# Tuning a minibinder against the FKBP-type domain of trigger factor

The target is the FKBP-type PPIase domain of trigger factor from Hahella chejuensis: GDRLTIDFKGMIDGEAFEGGSAQNAQIVIGSQRMIPGFEDGLVGLKAGDEKTLDLTFPEDYHAENLKGKLAQFEVKVSKVERSELP

The starting design is a 91-residue minibinder: SNNGKPLISKKEARRKVKALMKKILRLRDLSKKDKISQAEFEKRAAQLDAAIEDLNDTTEDPEMKRKARNLFIDLMFVVNAGRKLARERAQ

In silico complex, binder last:
């Protein structure tokens, strides 16, 4: 899938959590490496777009303070690279 | 999917999940204490990413695949935090 370069800020109840924010992160749509729903929420976005994603950490996530919690991820897309043939 | 690799048992997959989690947490700790160079940090992060991918490719158990995804999420958080620290320390 497409590779997006994004900034994001993750919050639970308005409070940022450690490691939940990044600048210039590269996310490949369809990789299934992110919190469920994160990649789906980015489908169709273009450079310059901003979106807030409401995503729930898996119930079986190891961190007791995060598992099962609803988090908000404020996302800004800086670049979209189309999937290219090798 | 197994990507052509031999499958491992659920018991072996569970042991690998635990070992990978321990390594991720150790990497986080070294980064927070400024006891690892950024070059070595990135190298270990890449090795962990590849190992989690291998686990995901060699187990068909849905629970173990969910745990592998959780490890990717954990590693991403550690990498994000470590890169931020490295930028701050370079200023």
């Amino acid at each position: 899938g497409d590779r997006l370069t994004i900034d994001f800020k993750g919050m639970i109840d308005g409070e940022a959590f450690e490691g939940g924010s990044a600048q210039n992160a590269q996310i490949v749509i369809g990789s299934q490496r992110m919190i469920p729903g994160f990649e789906d929420g980015l489908v169709g976005l273009k450079a310059g777009d901003e979106k807030t994603l409401d995503l729930t950490f898996p119930e079986d996530y190891h961190a007791e303070n995060l598992k099962g919690k609803l988090a908000q991820f404020e996302v800004k897309v800086s670049k979209v690279e189309r999937s290219e043939l090798p | 999917s197994n990507n052509g690799k031999p499958l491992i048992s659920k018991k072996e997959a569970r042991r690998k999940v635990k070992a990978l989690m321990k390594k991720i947490l150790r990497l986080r700790d070294l980064s927070k204490k400024d006891k690892i160079s950024q070059a070595e940090f990135e190298k270990r992060a890449a090795q962990l990413d590849a190992a989690i991918e291998d686990l995901n490719d060699t187990t068909e158990d849905p629970e173990m695949k969910r745990k592998a995804r959780n490890l990717f999420i954990d590693l991403m958080f550690v990498v994000n935090a470590g890169r931020k620290l490295a930028r701050e320390r370079a200023q």

The site consists mostly of target loops. One runs from Phe17 through Glu18 to Gly19 and Gly20, another carries Gln32, Arg33, Met34, Ile35 and Pro36, and a third presents Pro58, Asp60, Tyr61 and His62, just beyond the strand residue Phe57. The binder lays helix 3 across this surface, with further contacts from helices 1 and 2.

Every structure here, and every gain, loss or lack of change, is estimated by computation rather than measured.

## Round 1: D49F

D49F is predicted to be damaging, so the starting design stays. In helix 2, the binder's Asp49 forms a salt bridge with target Arg33. Phenylalanine has no charge to offer the arginine and finds no lasting partner. Binder Phe77 gains contact with target Tyr61, but apparently this does not make up for the lost pairing.

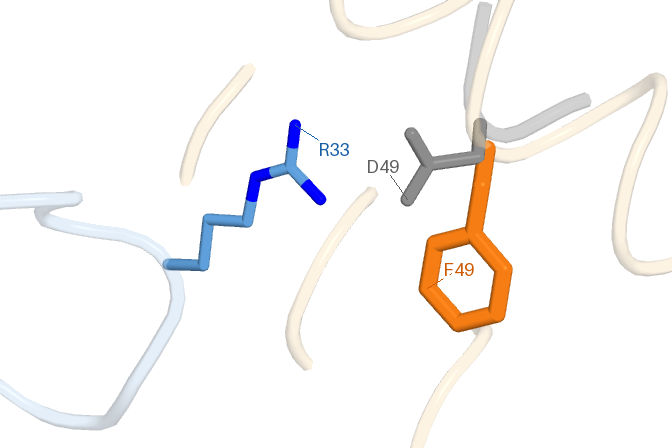
D49F beside target Arg33, with the old side chain in gray, the new one in orange and the target in blue. Dashes in these pictures mark polar contacts in a single prediction; the text follows the consensus of the predictions, so the two can differ.

## Round 2: F77G

With F77G, the design is expected to be a much weaker binder, and it is set aside. Phe77, on binder helix 3, rests against target Phe17, Gly19, Gly20 and Phe57. With glycine there, the complex cannot be modelled reliably. Removing the side chain probably leaves this nonpolar patch uncovered, and glycine may also loosen the helix.

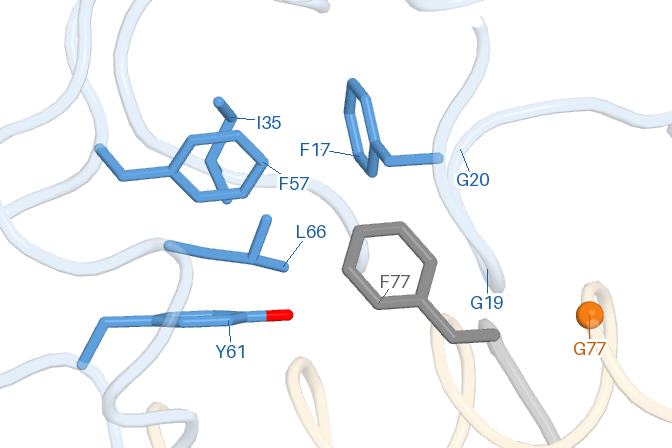
F77G among target Phe17, Gly19, Gly20 and Phe57.

## Round 3: R66V and A81G

Together, R66V and A81G are predicted to be severely damaging, and neither is kept. Binder Arg66 forms a salt bridge with target Asp60, which valine hardly reaches. Binder Ala81 only grazes target Glu18 and Gly19, and glycine grazes Gly19 alone. Both new residues also favor helices less than the old ones, so the cost could come from either position, through lost contact or a less stable helix 3.

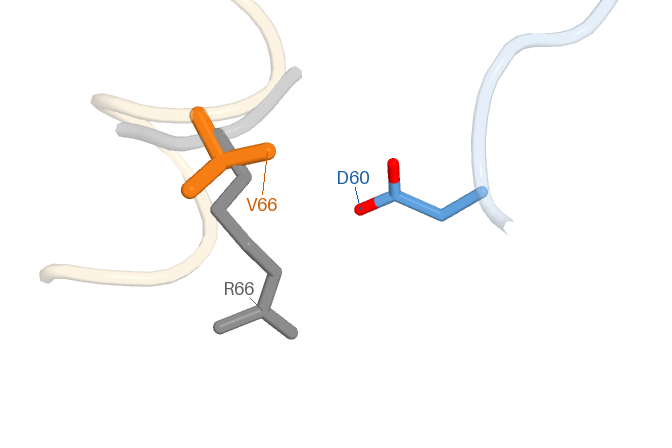
R66V beside target Asp60.

## Round 4: K32A

K32A is predicted to be tolerated, but brings no gain and is not carried forward. Lys32 in binder helix 1 pairs with target Glu18, whereas alanine makes no consistent contact. This salt bridge seems to add little, as is common when water competes for both charges.

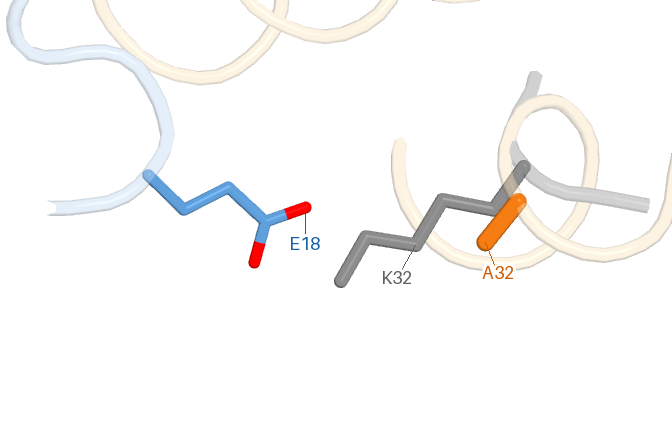
K32A beside target Glu18.

## Round 5: F77H

A far weaker binder is expected from F77H, so Phe77 stays. The phenyl ring lies against target Phe17, Gly19, Gly20 and Phe57, while the histidine variant has no dependable placement on the target. Histidine is aromatic but polar, which suggests that a ring alone is not enough and that this patch prefers a hydrophobic partner.

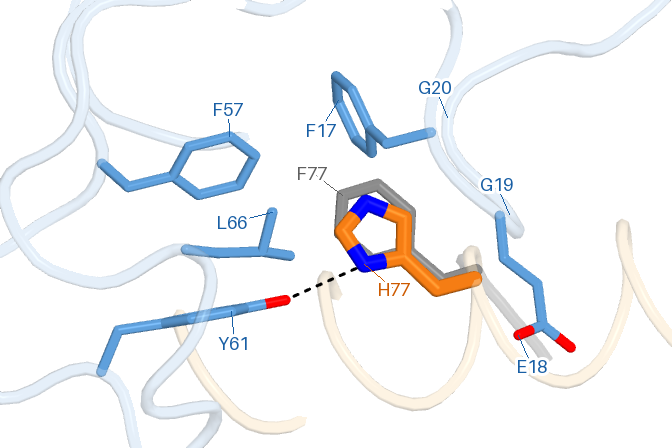
F77H among target Phe17, Gly19, Gly20 and Phe57.

## Round 6: M21L and K65R

The pair M21L and K65R is predicted to be advantageous, and both mutations enter the best design so far. In binder helix 1, Leu21 sits against target His62, as methionine does. At position 65 in helix 3, neither lysine nor arginine holds a contact with the target. The contacts do not explain the gain, and neither mutation can be credited alone.

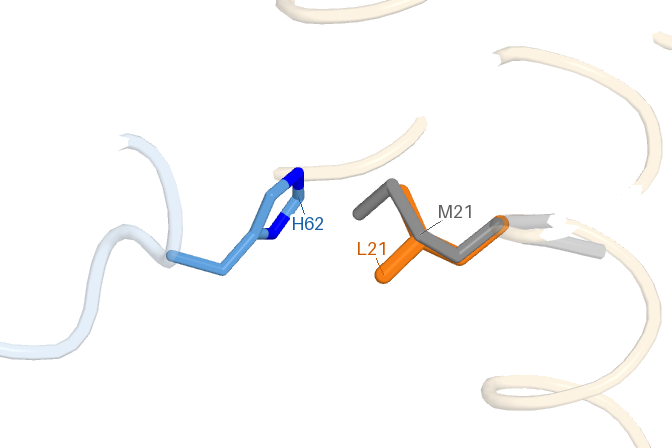
M21L beside target His62.

## Round 7: N70D

N70D is expected to give a weaker binder and is dropped. Asn70, on binder helix 3, hydrogen-bonds to target Asp60 and leans on Tyr61. Aspartate keeps the tyrosine contact but places a negative charge next to that of Asp60.

The likely repulsion seems to unsettle nearby residues too. Binder Arg66 loses its salt bridge to Asp60, and binder Arg69 loses its hydrogen bonds to the target backbone at Gln32 and Met34, although it now touches Arg33.

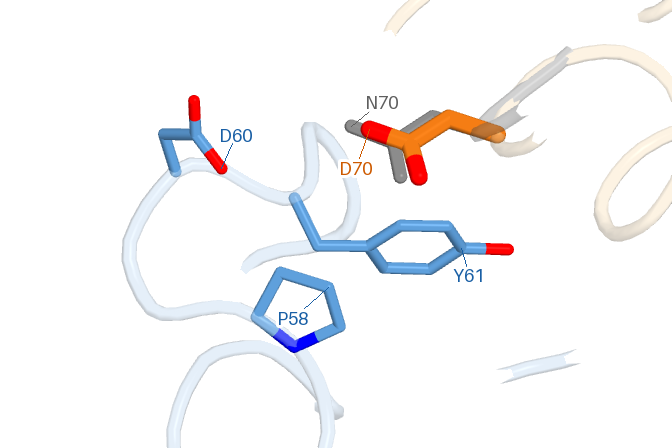
N70D with target Pro58, Asp60 and Tyr61.

## Round 8: I73K

I73K is predicted to be highly damaging and goes no further. From the middle of helix 3, binder Ile73 nestles against target Met34, Ile35 and Tyr61. The lysine variant yields no trustworthy bound structure. A plausible reason is the cost of taking a charged group out of water and placing it among hydrophobic side chains.

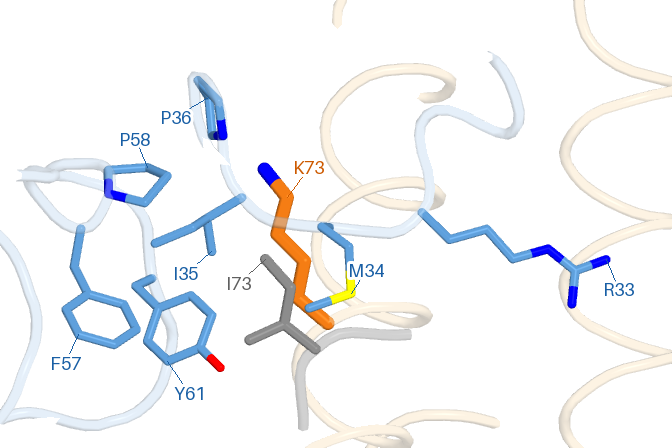
I73K among target Met34, Ile35 and Tyr61.

## Round 9: M76S

Predicted binding is essentially unchanged by M76S, and methionine is retained. Met76 in binder helix 3 lies against target Met34, while serine only brushes Arg33 and Met34. Elsewhere, binder Ile73 gains target Pro58, and binder Phe77 and Asn80 lose target Gly20 and Ser21, respectively. The contact between the methionines appears dispensable.

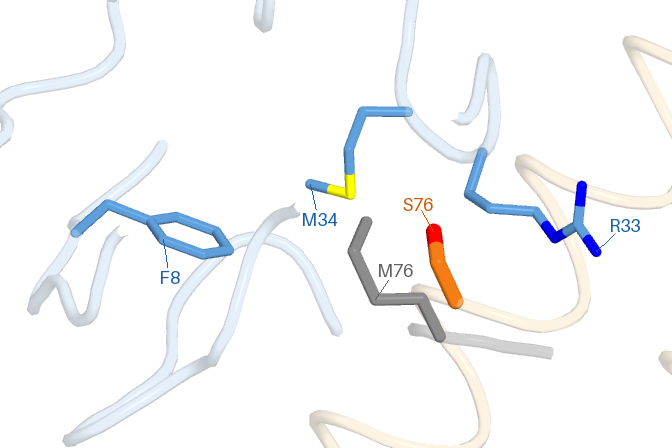
M76S with target Phe8, Arg33 and Met34.

## Round 10: F77L

F77L is expected to make a stronger binder, and it joins M21L and K65R in the best design so far. Before the mutation, binder Phe77 touches target Phe17, Gly19, Gly20, Phe57 and Leu66, of which leucine keeps only Gly19. Binder Ile73 gains target Pro58, while binder Arg66 loses its salt bridge to Asp60 and binder Asp74 stops packing against His62.

A gain is hard to read from these contacts. Unlike glycine or histidine, leucine supplies a fully hydrophobic side chain, and being smaller than phenylalanine it may let the helix settle more comfortably.

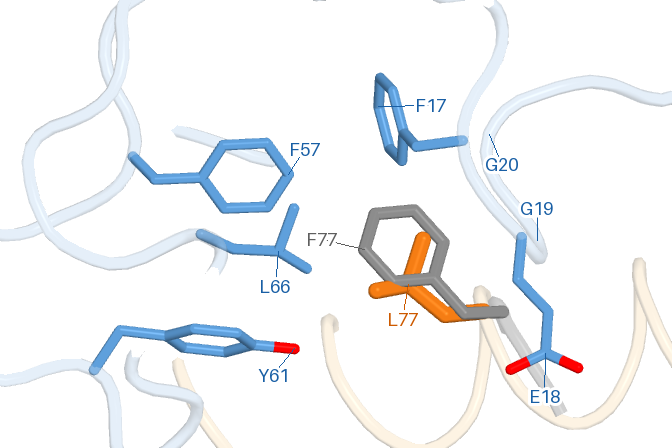
F77L among target Phe17, Gly19, Gly20, Phe57 and Leu66.

## Round 11: D74S

D74S is predicted to be advantageous and is carried forward. Asp74 in binder helix 3 hydrogen-bonds to target Tyr61 and His62 and rests on the tyrosine. Serine preserves that packing and a bond to His62, with a backbone hydrogen bond now linking it to Tyr61.

Nearby, binder Asn70 gains contact with target Pro58 and a bond to the Asp60 backbone, and binder Leu77 reaches target Phe57. A small, neutral residue may allow a closer fit against this loop, which already carries a negative charge.

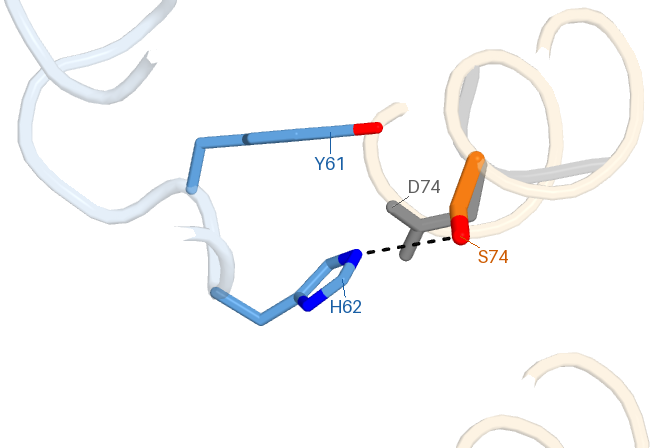
D74S beside target Tyr61 and His62.

## Round 12: K32E and L77F

Combining K32E with L77F is predicted to be damaging, so both are discarded. Glutamate at binder position 32 gives up lysine's packing and salt bridge with target Glu18. Phenylalanine at 77 extends beyond leucine's target partners, Gly19 and Phe57, to Phe17, Gly20, Tyr61 and Leu66, and binder Met76 picks up target Phe8.

However, binder Asn70 loses target Pro58 and the Asp60 backbone, and binder Ser74 no longer rests on Tyr61. The larger ring may push the helix off that loop, in keeping with round 10, but repulsion between Glu32 and target Glu18 could also contribute.

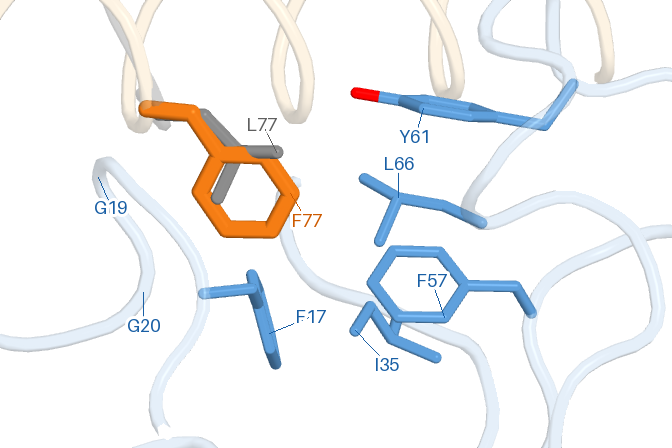
L77F among target Phe17, Gly19, Gly20, Phe57, Tyr61 and Leu66.

## Round 13: S74A

S74A is predicted to be tolerated, and with no improvement, serine stays. Alanine retains the backbone hydrogen bond and packing with target Tyr61 but cannot bond to His62. The hydroxyl therefore seems optional, and the benefit in round 11 more likely comes from shedding aspartate's charge or bulk.

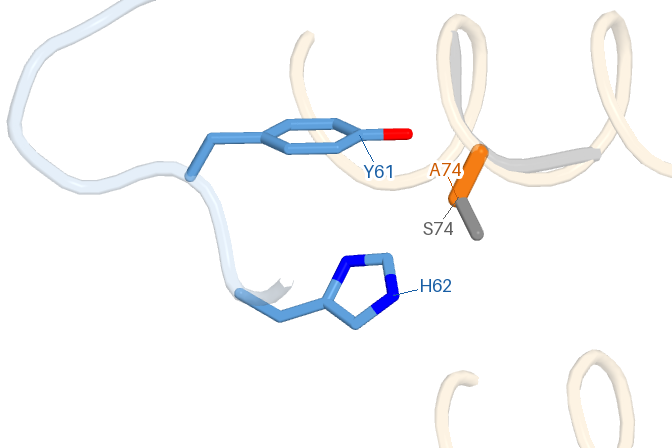
S74A beside target Tyr61 and His62.

## Round 14: I73E

The I73E variant is expected to be a much weaker binder and is rejected. Binder Ile73 fits against target Met34, Ile35, Pro58 and Tyr61. Glutamate instead touches Ile35, Phe57 and Tyr61, bonds to the Ile35 backbone and makes a main-chain hydrogen bond with Arg33.

Binder Arg66 regains target Asp60, and binder Leu77 trades Phe57 for Tyr61. Binder Arg69 loses its bond to target Gln32, and binder Ser74 its packing against Tyr61. As with lysine, burying a charge here probably costs more than any new bonds repay.

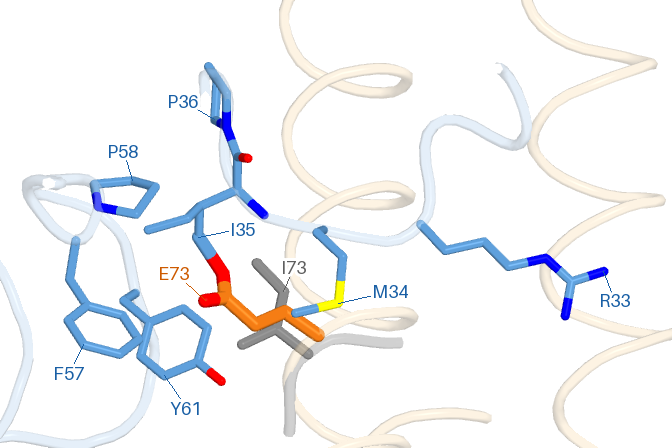
I73E among target Arg33, Met34, Ile35, Phe57, Pro58 and Tyr61.

## Round 15: K32S

K32S leaves predicted binding about where it is and is not adopted. Binder Lys32 lies along target Glu18 and pairs with its charge, while serine has no persistent partner. As with alanine in round 4, losing this interaction appears to cost little.

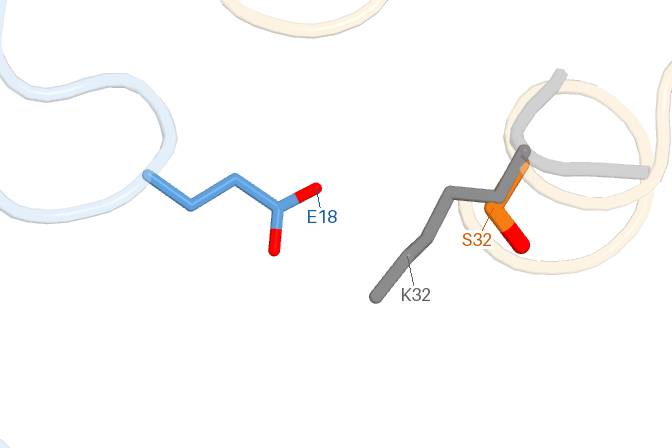
K32S beside target Glu18.

## Round 16: R28H

R28H is predicted to be neutral, so arginine remains. Arg28 in binder helix 1 only skims target Glu18, and histidine forms a hydrogen bond with it. Adding a polar contact to this glutamate seems to matter as little as removing one.

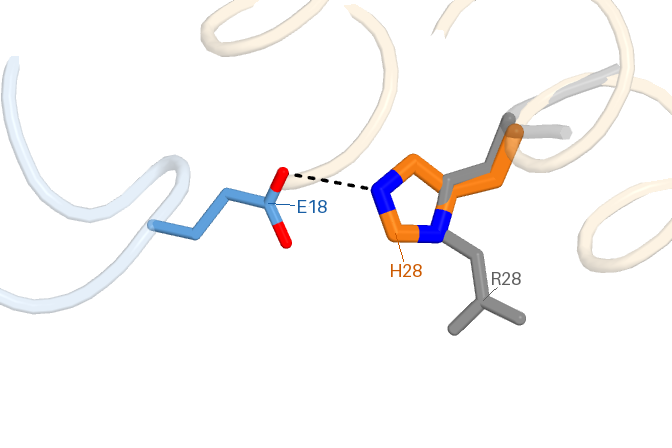
R28H beside target Glu18.

## The best design and what the target wants

The best design overall carries M21L, K65R, D74S and F77L. Its interface is modelled with confidence, and it is expected to be a much stronger binder than the starting design.

Its sequence is: SNNGKPLISKKEARRKVKALLKKILRLRDLSKKDKISQAEFEKRAAQLDAAIEDLNDTTEDPEMRRKARNLFISLMLVVNAGRKLARERAQ

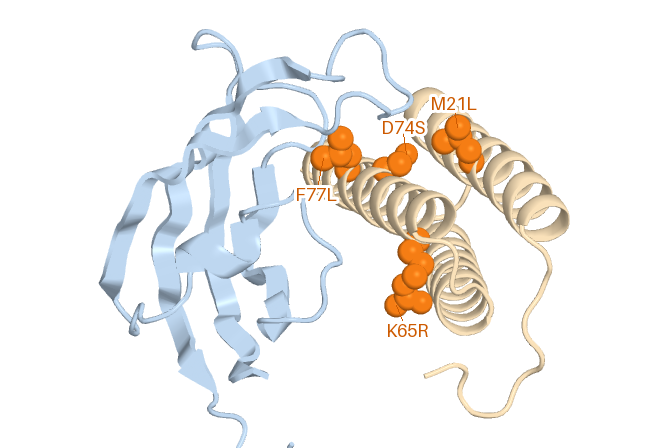
The final complex, with the target in pale blue, the binder in pale orange and the side chains changed by M21L, K65R, D74S and F77L as orange spheres.

The predictions favor a hydrophobic center on binder helix 3, with Ile73 against target Met34, Ile35, Pro58 and Tyr61, and Leu77 against Gly19 and Phe57. At 77, leucine does better than phenylalanine despite touching less of the target. Between them, position 74 is best small and neutral, either serine or alanine.

Around this center, they favor binder Asn70 facing target Asp60, and binder Asp49 pairing with target Arg33. Binder Glu53, Arg69, Phe72 and Asn80 also make contacts, but their importance is untested. Leu21 and Arg65 are supported only as a pair, while binder positions 28, 32 and 76 accept the single mutations tried.

The predictions argue against a charge of either sign at binder position 73, glycine or histidine at 77, aspartate at 70 or 74, phenylalanine at 49, and the combination of Val66 with Gly81.